# Varying an antibody Fv against a SiaC family protein

The target was a SiaC family regulatory phosphoprotein domain-containing protein from Betaproteobacteria.

Target sequence: MQALHIPATKETPEVRLDPVNMSFHLSGESYPENAMAFYAPVRASLQSFLESPAVGSGVQAHFNLRYFNSASTKLIRALVGMLQQKAAEGIRIVAHWHHDPDDDMMAEFGADLKDEFDAIEFNLVASETV

Starting Fv, numbered sequentially along each chain: VH: QVQLVQSGAEVKKPGSSVKVSCKASGGDFFKYAYHWVRQAPGQGLEWIGRIFQIMDTTNYNQKFKGRATITADKSTSTAYMELSSLRSEDTAVYYCARGRAPSSYYLAYWGQGTLVTVSS VL: QIQLTQSPSSLSASVGDRVTITCSASSSVRRMYWYQQKPGKAPKAWIYYTNKLQSGVPSRFSGSGSGTDYTLTISSLQPEDFATYYCQQGRSNLTTFGGGTKVEIK

Modelled complex:
């Protein structure tokens, strides 16, 4: 089980998968030209991480996205869905959805994820990003 | 500072179309949603729709579906609202507006308004 | 699409009066926004997040509510508060305005 770190770009988020702290981080902006190409290694790494017995100690997930395009929406949902599957198996998954309180769509999207993925301890965190 | 500057007043005949422009400055035009709101004389505010270029979406009040078309030109930082098949009840001041955050519904910034008069 | 019903549509009150404007949504909403509009002017953003005042809005204004029922209150009406007030909500990429409440000074 290996760490993953993809640095942020202007159009893509920072991705960090930390097997020491058992945490996953997705932060920044997401409107890549090819969302499937960007998220494919993220999904593969998260899947491998979640298959490890070490997840029995629990997993923390942090989402701090300023905004993202519609193509990214589907792929971000898919990542949260992978966490939900492990949570439904009895693994403690705690997710933090950070959003600008002025950004109604980000708040709405987080609330919709929380309602849909009810096995995750899903926390909506209103924080000003600037 | 954010400024929204709209095109000038127009007088139109019933059955024609009008296209109102809204030039934005002081922000990252591509990343913000732009809304169109109208107000007929002595009446309330009525949301027409919005364009959100970074999400590649355009959404309309169902009342205007089929008659309103909202577009944007990134190179000139200008949003447009076109209303077709004009009727006398379309006489109104048309506003463009945007929020403080890219996807805010709270409209912090408003254009000066464009009077469109539809008369025979 | 969520409909907003404002009450009353108009009112007359004296300087110093407490004024309450209501906004009822056809289904539950998370937040309500309010705008002040004076004749011949574009609307001004006034209250956001149900109860937060826009910068420069006097503290005699307040907002409250949850679910389907929201209010704007002016604790002591002043002559400069003569205006029309609109509520607004957004959900699922759509937004709507209430019909407005015209506040007149007696």
């Amino acid at each position: 089980m290996q760490a993953l770190h993809i640095p942020a770009t202007k159009e893509t988020p920072e991705v960090r998968l930390d097997p020491v702290n058992m945490s996953f981080h997705l932060s920044g902006e997401s409107y890549p030209e090819n969302a499937m190409a960007f998220y494919a290694p993220v999904r593969a790494s998260l899947q491998s991480f979640l298959e490890s017995p070490a997840v029995g100690s629990g997993v923390q997930a942090h989402f701090n996205l300023r905004y993202f395009n519609s193509a990214s929406t589907k792929l971000i949902r898919a990542l949260v869905g992978m966490l939900q599957q492990k949570a439904a198996e009895g693994i403690r998954i705690v997710a933090h959805w950070h959003h600008d309180p002025d950004d109604d769509m980000m708040a709405e999207f987080g609330a919709d994820l929380k309602d849909e993925f009810d096995a995750i301890e899903f926390n909506l965190v209103a924080s000003e990003t600037v | 500072q954010v400024q929204l500057v709209q095109s000038g007043a127009e007088v139109k005949k019933p059955g024609s179309s009008v296209k109102v422009s809204c030039k934005a400055s002081g922000g990252d035009f591509f990343k913000y949603a732009y809304h169109w709101v109208r107000q007929a004389p002595g009446q309330g505010l009525e949301w027409i729709g919005r364009i959100f270029q970074i999400m590649d979406t355009t959404n309309y009040n169902q009342k205007f579906k089929g008659r309103a078309t909202i577009t944007a030109d990134k190179s000139t930082s200008t949003a447009y609202m076109e209303l077709s098949s004009l009727r006398s009840e379309d006489t109104a001041v048309y506003y463009c507006a945007r929020g403080r955050a890219p996807s805010s519904y709270y409209l912090a910034y408003w254009g000066q308004g464009t009077l469109v008069t539809v008369s025979s | 699409q969520i409909q907003l019903t404002q009450s009353p549509s108009s009112l007359s009150a004296s300087v110093g009066d407490r004024v309450t404007i209501t906004c009822s949504a056809s289904s539950s909403v998370r937040r309500m926004y309010w705008y002040q509009q004076k004749p011949g002017k574009a609307p001004k953003a006034w209250i956001y997040y149900t109860n937060k005042l826009q910068s420069g809005v006097p503290s005699r204004f307040s907002g409250s509510g949850s679910g389907t029922d929201y209010t704007l209150t002016i604790s002591s009406l002043q002559p400069e508060d003569f205006a029309t007030y609109y509520c607004q909500q957004g959900r699922s990429n759509l937004t709507t305005f209430g019909g407005g409440t015209k506040v007149e000074i007696k």

The structures and binding outcomes described here were all computed, with no experimental measurements behind them.

1. With heavy Tyr105Lys and light Tyr33His, the binder was predicted to hold the target far less avidly than the starting design, which served as the first template. Heavy Tyr105 had rested against target Asp104, bonded to it through the backbone and hydrogen-bonded to target Glu108. Light Tyr33 had also hydrogen-bonded to target Asp104. The variant could not be placed reliably on the target, so its new contacts were unknown. Disturbing the surroundings of that aspartate may have been costly, but neither change could be blamed alone, and neither was kept.

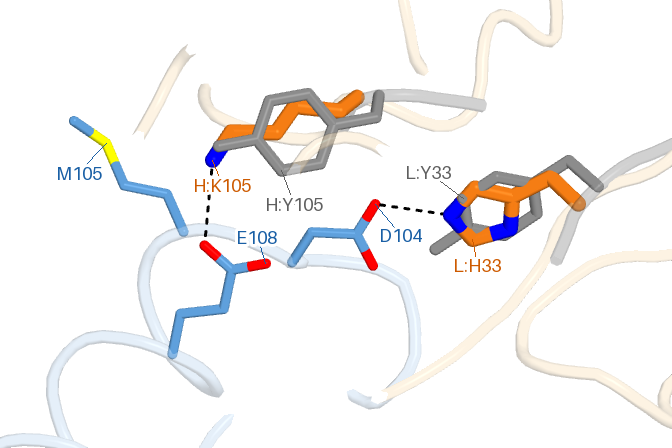
Heavy Tyr105Lys and light Tyr33His, with old side chains in gray, new ones in orange, and target Asp104, Met105 and Glu108 in blue. Only one of the repeated predictions is pictured each time, with dashes for its possible hydrogen bonds; the text counts only contacts that most of the models share.

2. Introducing heavy Lys31Met, Pro102Lys and Ser104Tyr greatly decreased the predicted affinity. In the template, heavy Lys31 formed a salt bridge with target Glu29 and lay against target Tyr31 and Tyr67. Heavy Pro102 also met target Tyr67, while heavy Ser104 hydrogen-bonded to the backbone of target Asp102. No trustworthy model of the new complex emerged. The lost charge pair, the loss of proline's rigidity or the bulk of tyrosine could each have contributed. The template stayed as it was.

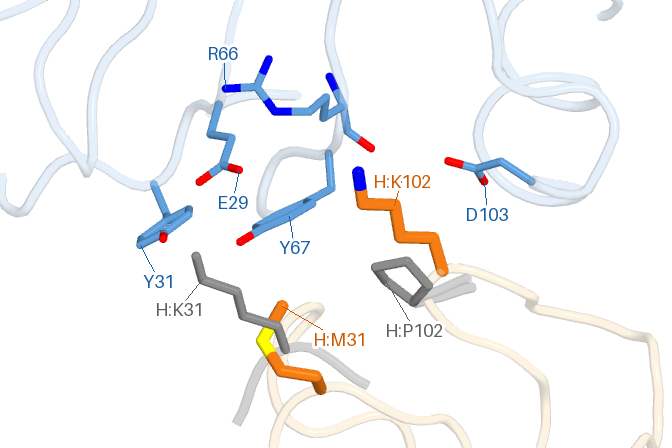
Heavy Pro102Lys and Lys31Met with target Glu29, Tyr31, Arg66, Tyr67 and Asp103.

3. When heavy Tyr106Asn and light Tyr33Arg were introduced, modelled binding improved. Heavy Tyr106, in CDR-H3, had only grazed target Asp104, whereas the smaller asparagine hydrogen-bonded to target Asp102 and used its backbone to bond to target Asp104. Light Arg33 replaced the tyrosine's hydrogen bond to target Asp104 with a salt bridge. Elsewhere, light Arg30 gained a salt bridge to target Glu108, though heavy Met55 lost some contacts. Better polar pairing with this acidic patch was a plausible cause, without either change earning sole credit. Both entered the template.

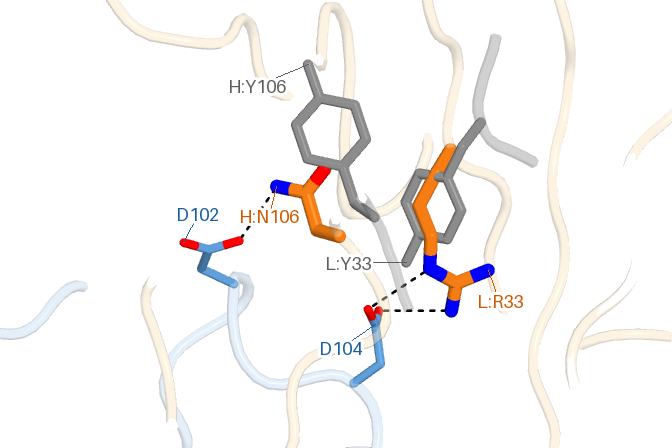
Light Tyr33Arg and heavy Tyr106Asn with target Asp102 and Asp104.

4. Adding heavy Ile54Phe made little difference to predicted binding. The isoleucine, in CDR-H2, sat against target Tyr31 and Tyr67. Phenylalanine kept those neighbors and also reached target Phe68 and Asn69, yet the wider footprint brought no evident benefit. Touching more of a target need not stabilize a complex, and the template retained isoleucine.

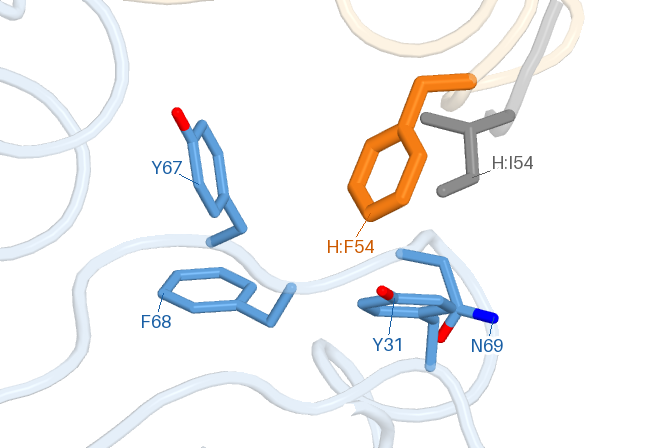
Heavy Ile54Phe with target Tyr31, Tyr67, Phe68 and Asn69.

5. The computed affinity of the heavy Ala101Arg variant came out ahead of the template's. Alanine at this CDR-H3 position had touched only target Asp103. Arginine stretched along target Asp100, Asp102 and Asp103, formed a salt bridge with the first of these, and hydrogen-bonded to the side chain and backbone of target Thr129. A long, positively charged side chain apparently suited this run of acidic loop residues. Because the change came alone, the gain could be assigned to it, and it was carried forward.

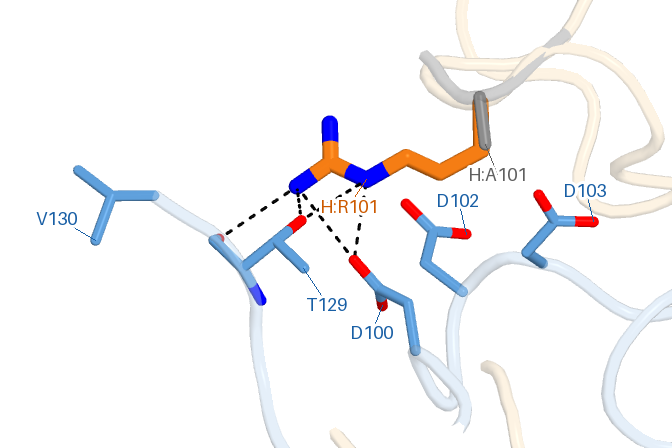
Heavy Ala101Arg with target Asp100, Asp102, Asp103, Thr129 and Val130.

6. With heavy Arg101Tyr, light Tyr49Arg and light Arg91Ala, the binder was expected to bind much less avidly. Heavy Tyr101 offered target Asp100 a hydrogen bond in place of a salt bridge and no longer reached target Thr129. Light Arg49 paired with target Glu128 but gave up the tyrosine's contacts with target His99 and Ala126. Light position 91 only brushed target Glu108 with either side chain. Heavy Arg100 and Asn106 also lost their bonds to target Asp102, suggesting a broader disturbance along the acidic loop. None of the changes was kept.

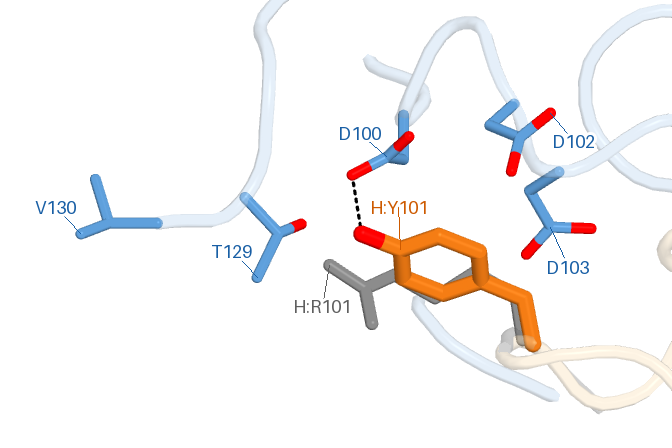
Heavy Arg101Tyr with target Asp100, Asp102, Asp103, Thr129 and Val130.

7. Introducing light Arg30Asn decreased the modelled affinity. This CDR-L1 arginine had lain against target Ala111 and formed salt bridges with target Glu108, Asp112 and Asp115, all on a helix. The shorter, neutral asparagine made no lasting contact, and neighboring light Arg31 lost its own bridge to target Glu108. Contacts gained elsewhere did not compensate, which suggested that this helix face called for both reach and positive charge. The template kept its arginine.

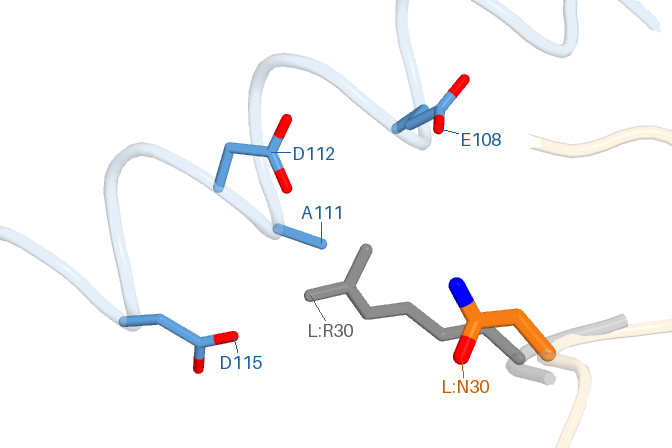
Light Arg30Asn with target Glu108, Ala111, Asp112 and Asp115.

8. When heavy Arg100Asn and Arg101Tyr were introduced together, predicted binding weakened. Heavy Asn100 still reached target Asp102, and heavy Tyr101 still reached target Asp100, but each made a hydrogen bond where there had been a salt bridge. The bonds to target Thr129 also disappeared. Neutral polar groups therefore seemed an incomplete substitute for this arginine pair beside clustered carboxylates, and the variant was set aside.

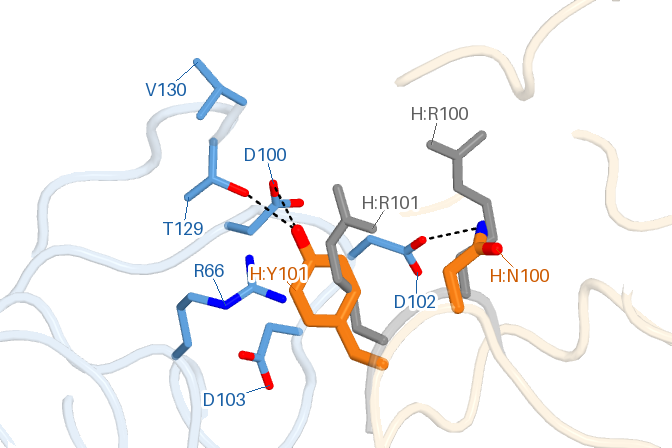
Heavy Arg101Tyr and Arg100Asn with target Arg66, Asp100, Asp102, Asp103 and Thr129.

9. Adding heavy Ile54Leu left computed binding about where it was. Leucine lay against target Tyr31 and Tyr67 just as isoleucine had, consistent with an exchange between hydrophobic side chains that differ only in branching. The template was unchanged.

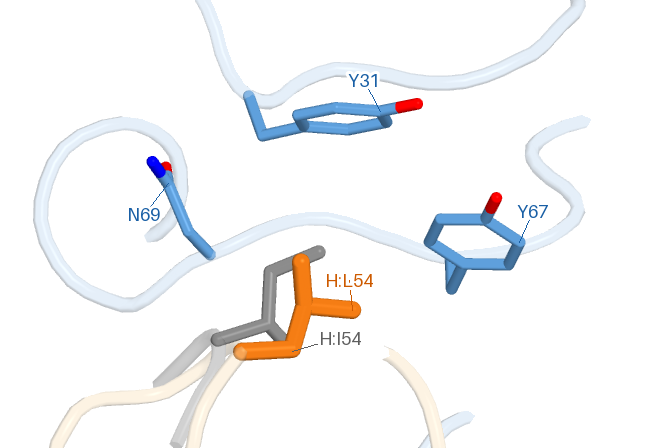
Heavy Ile54Leu with target Tyr31, Tyr67 and Asn69.

10. The variant carrying heavy Ser104Tyr, light Arg30Asn and light Tyr49His came out behind the template in predicted affinity. Heavy Tyr104 traded the serine's hydrogen bonds with target Asp102 and Asp104 for a bond to target Asp100 and packing along the loop. Light His49 engaged target Pro101 and Asp102 but left target His99 and Ala126. Light Asn30 again lost hold of the acidic helix, and heavy Arg100 lost its salt bridge. Since light Arg30Asn had been unfavorable alone, it may have accounted for the decline, leaving the other two changes hard to judge. All three were dropped.

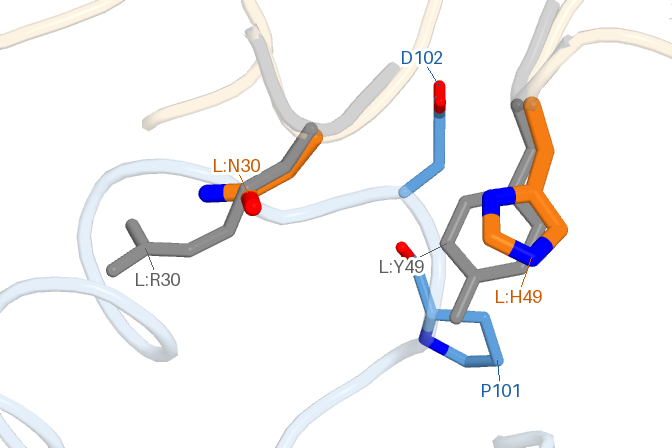
Light Tyr49His and Arg30Asn, with the old binder overlaid on the new pose and target Pro101 and Asp102 drawn.

11. With heavy Met55Gln, the binder was predicted to bind much as before. Both side chains lay against target Asn69 and Ser70. A hydrogen bond from the binder's backbone to target Ser70 gave way to one from glutamine to the backbone of target Phe68, perhaps an even trade. Methionine remained in the template.

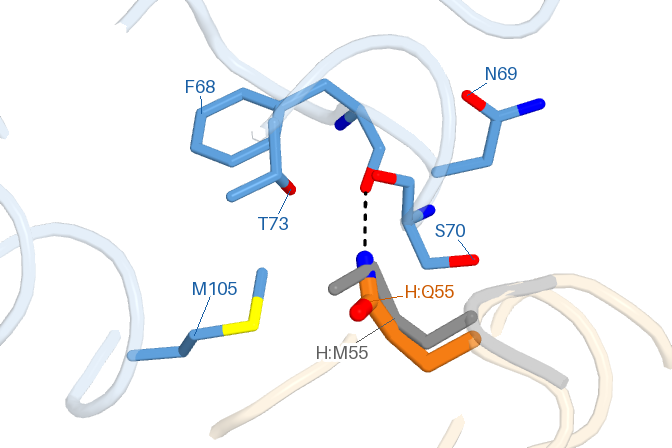
Heavy Met55Gln with target Phe68, Asn69, Ser70, Thr73 and Met105.

12. Introducing heavy Ile54Thr and light Arg33Glu left the modelled affinity essentially unchanged. The threonine kept target Tyr67 as a neighbor and exchanged target Tyr31 for Asn69. Light Glu33 lost the salt bridge to target Asp104 and found no stable partner, as might be expected of like charges. Heavy Asn106 lost its hydrogen bonds too, while heavy Ser103 gained bonds to target Asp103 and Asp104. The contacts did not fully explain this tolerance, but the light Arg33 bridge appeared dispensable in this setting. Neither change was adopted.

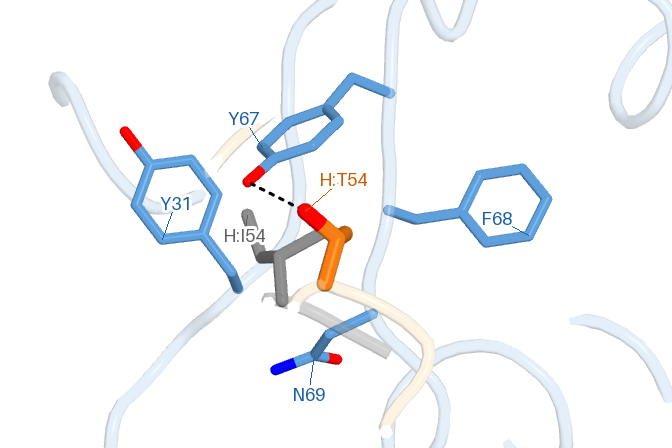
Heavy Ile54Thr with target Tyr31, Tyr67, Phe68 and Asn69.

13. When heavy Lys31Met and Asn106Tyr were introduced, predicted binding weakened sharply. In the template, heavy Lys31 leaned on target Tyr67, and heavy Asn106 bonded to target Asp102 and Asp104. The variant had no dependable bound structure to inspect. Both variants containing heavy Lys31Met had now fared very poorly, which cast suspicion on it, although restoring the bulky tyrosine could also have mattered. The template stood.

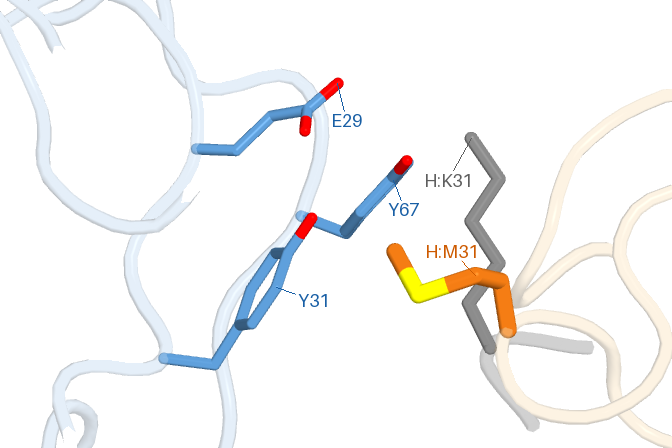
Heavy Lys31Met with target Glu29, Tyr31 and Tyr67.

14. Adding heavy Ser103Gln and Ser104Thr made no clear difference to computed binding. Glutamine preserved the contacts with target Asp103 and Met105 and extended to target Tyr67. Threonine, which shares serine's hydroxyl group, still bonded to target Asp102 and Asp104. Light Arg91 gained a salt bridge to target Glu108 while heavy Arg100 lost its bridge to target Asp102, so gains and losses may have cancelled. Both serines stayed.

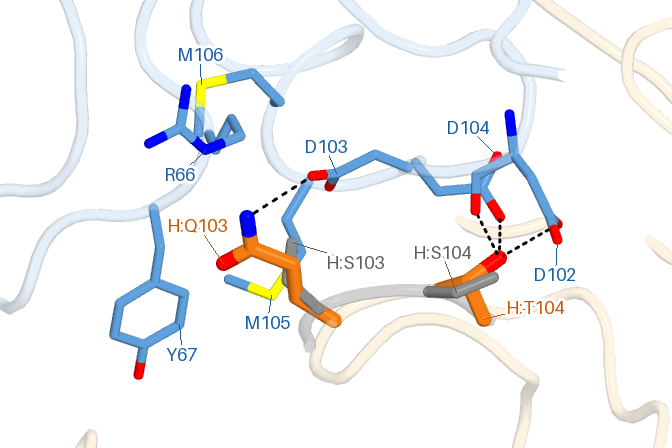
Heavy Ser103Gln and Ser104Thr with target Tyr67, Asp102, Asp103, Asp104 and Met105.

15. The variant with heavy Phe52Leu, heavy Ile54Leu and light Thr95Leu came out ahead of the template in predicted affinity. Heavy Leu52 met target Met105 as phenylalanine had, heavy Leu54 stayed against target Tyr31 and Tyr67, and light position 95 had no persistent target contact before or after. Heavy Met55 gained contact with target Met105, hinting at subtle repacking, but the contacts explained little else. Heavy Ile54Leu had been neutral alone, so the gain probably involved one of the other changes or the combination. All three were kept.

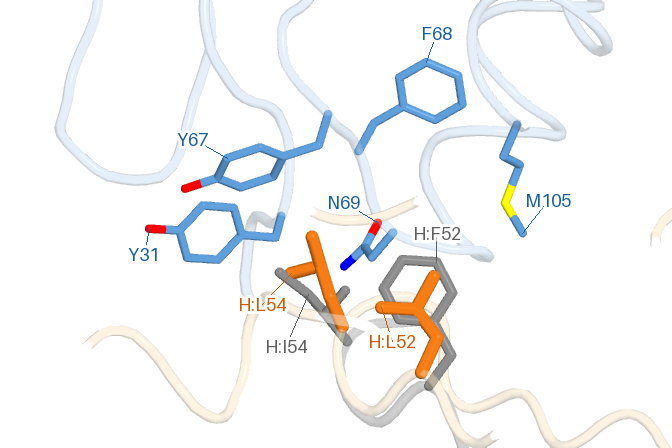
Heavy Ile54Leu and Phe52Leu with target Tyr31, Tyr67, Phe68, Asn69 and Met105.

Variant 15 was the best design overall, with a confidently modelled interface and predicted binding far better than that of the starting Fv. It carried heavy Phe52Leu, Ile54Leu, Ala101Arg and Tyr106Asn, together with light Tyr33Arg and Thr95Leu.

Final sequence: VH: QVQLVQSGAEVKKPGSSVKVSCKASGGDFFKYAYHWVRQAPGQGLEWIGRILQLMDTTNYNQKFKGRATITADKSTSTAYMELSSLRSEDTAVYYCARGRRPSSYNLAYWGQGTLVTVSS VL: QIQLTQSPSSLSASVGDRVTITCSASSSVRRMRWYQQKPGKAPKAWIYYTNKLQSGVPSRFSGSGSGTDYTLTISSLQPEDFATYYCQQGRSNLLTFGGGTKVEIK

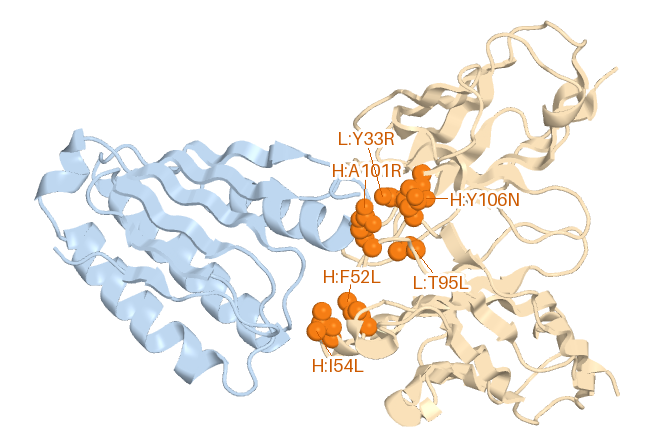
The whole final complex, with the target in pale blue, the binder in pale orange and the side chains that differ from the start as orange spheres.

The predictions favored long, positively charged side chains facing the target's acidic loop and helix. The clearest cases were heavy Arg101, beside target Asp100 and Thr129, and light Arg30, beside target Glu108, Asp112 and Asp115. Heavy Arg100 and light Arg31 and Arg33 extended this pattern, though the last was replaceable in one combination. Around target Asp102 to Met105, the favored design used hydrogen bonds from heavy Ser103, Ser104, Tyr105 and Asn106, with glutamine and threonine tolerated together in place of the serines.

In CDR-H2, the best design placed hydrophobic heavy Leu52 and Met55 against target Met105. Heavy positions 54 and 55 accepted some polar substitutes, and extra aromatic bulk at 54 added nothing evident. The predictions argued against shortening and neutralizing light Arg30, or neutralizing the heavy Arg100 and Arg101 pair. They also disfavored replacing heavy Lys31 with methionine or heavy Tyr105 with lysine, although those warnings came only from variants with several changes.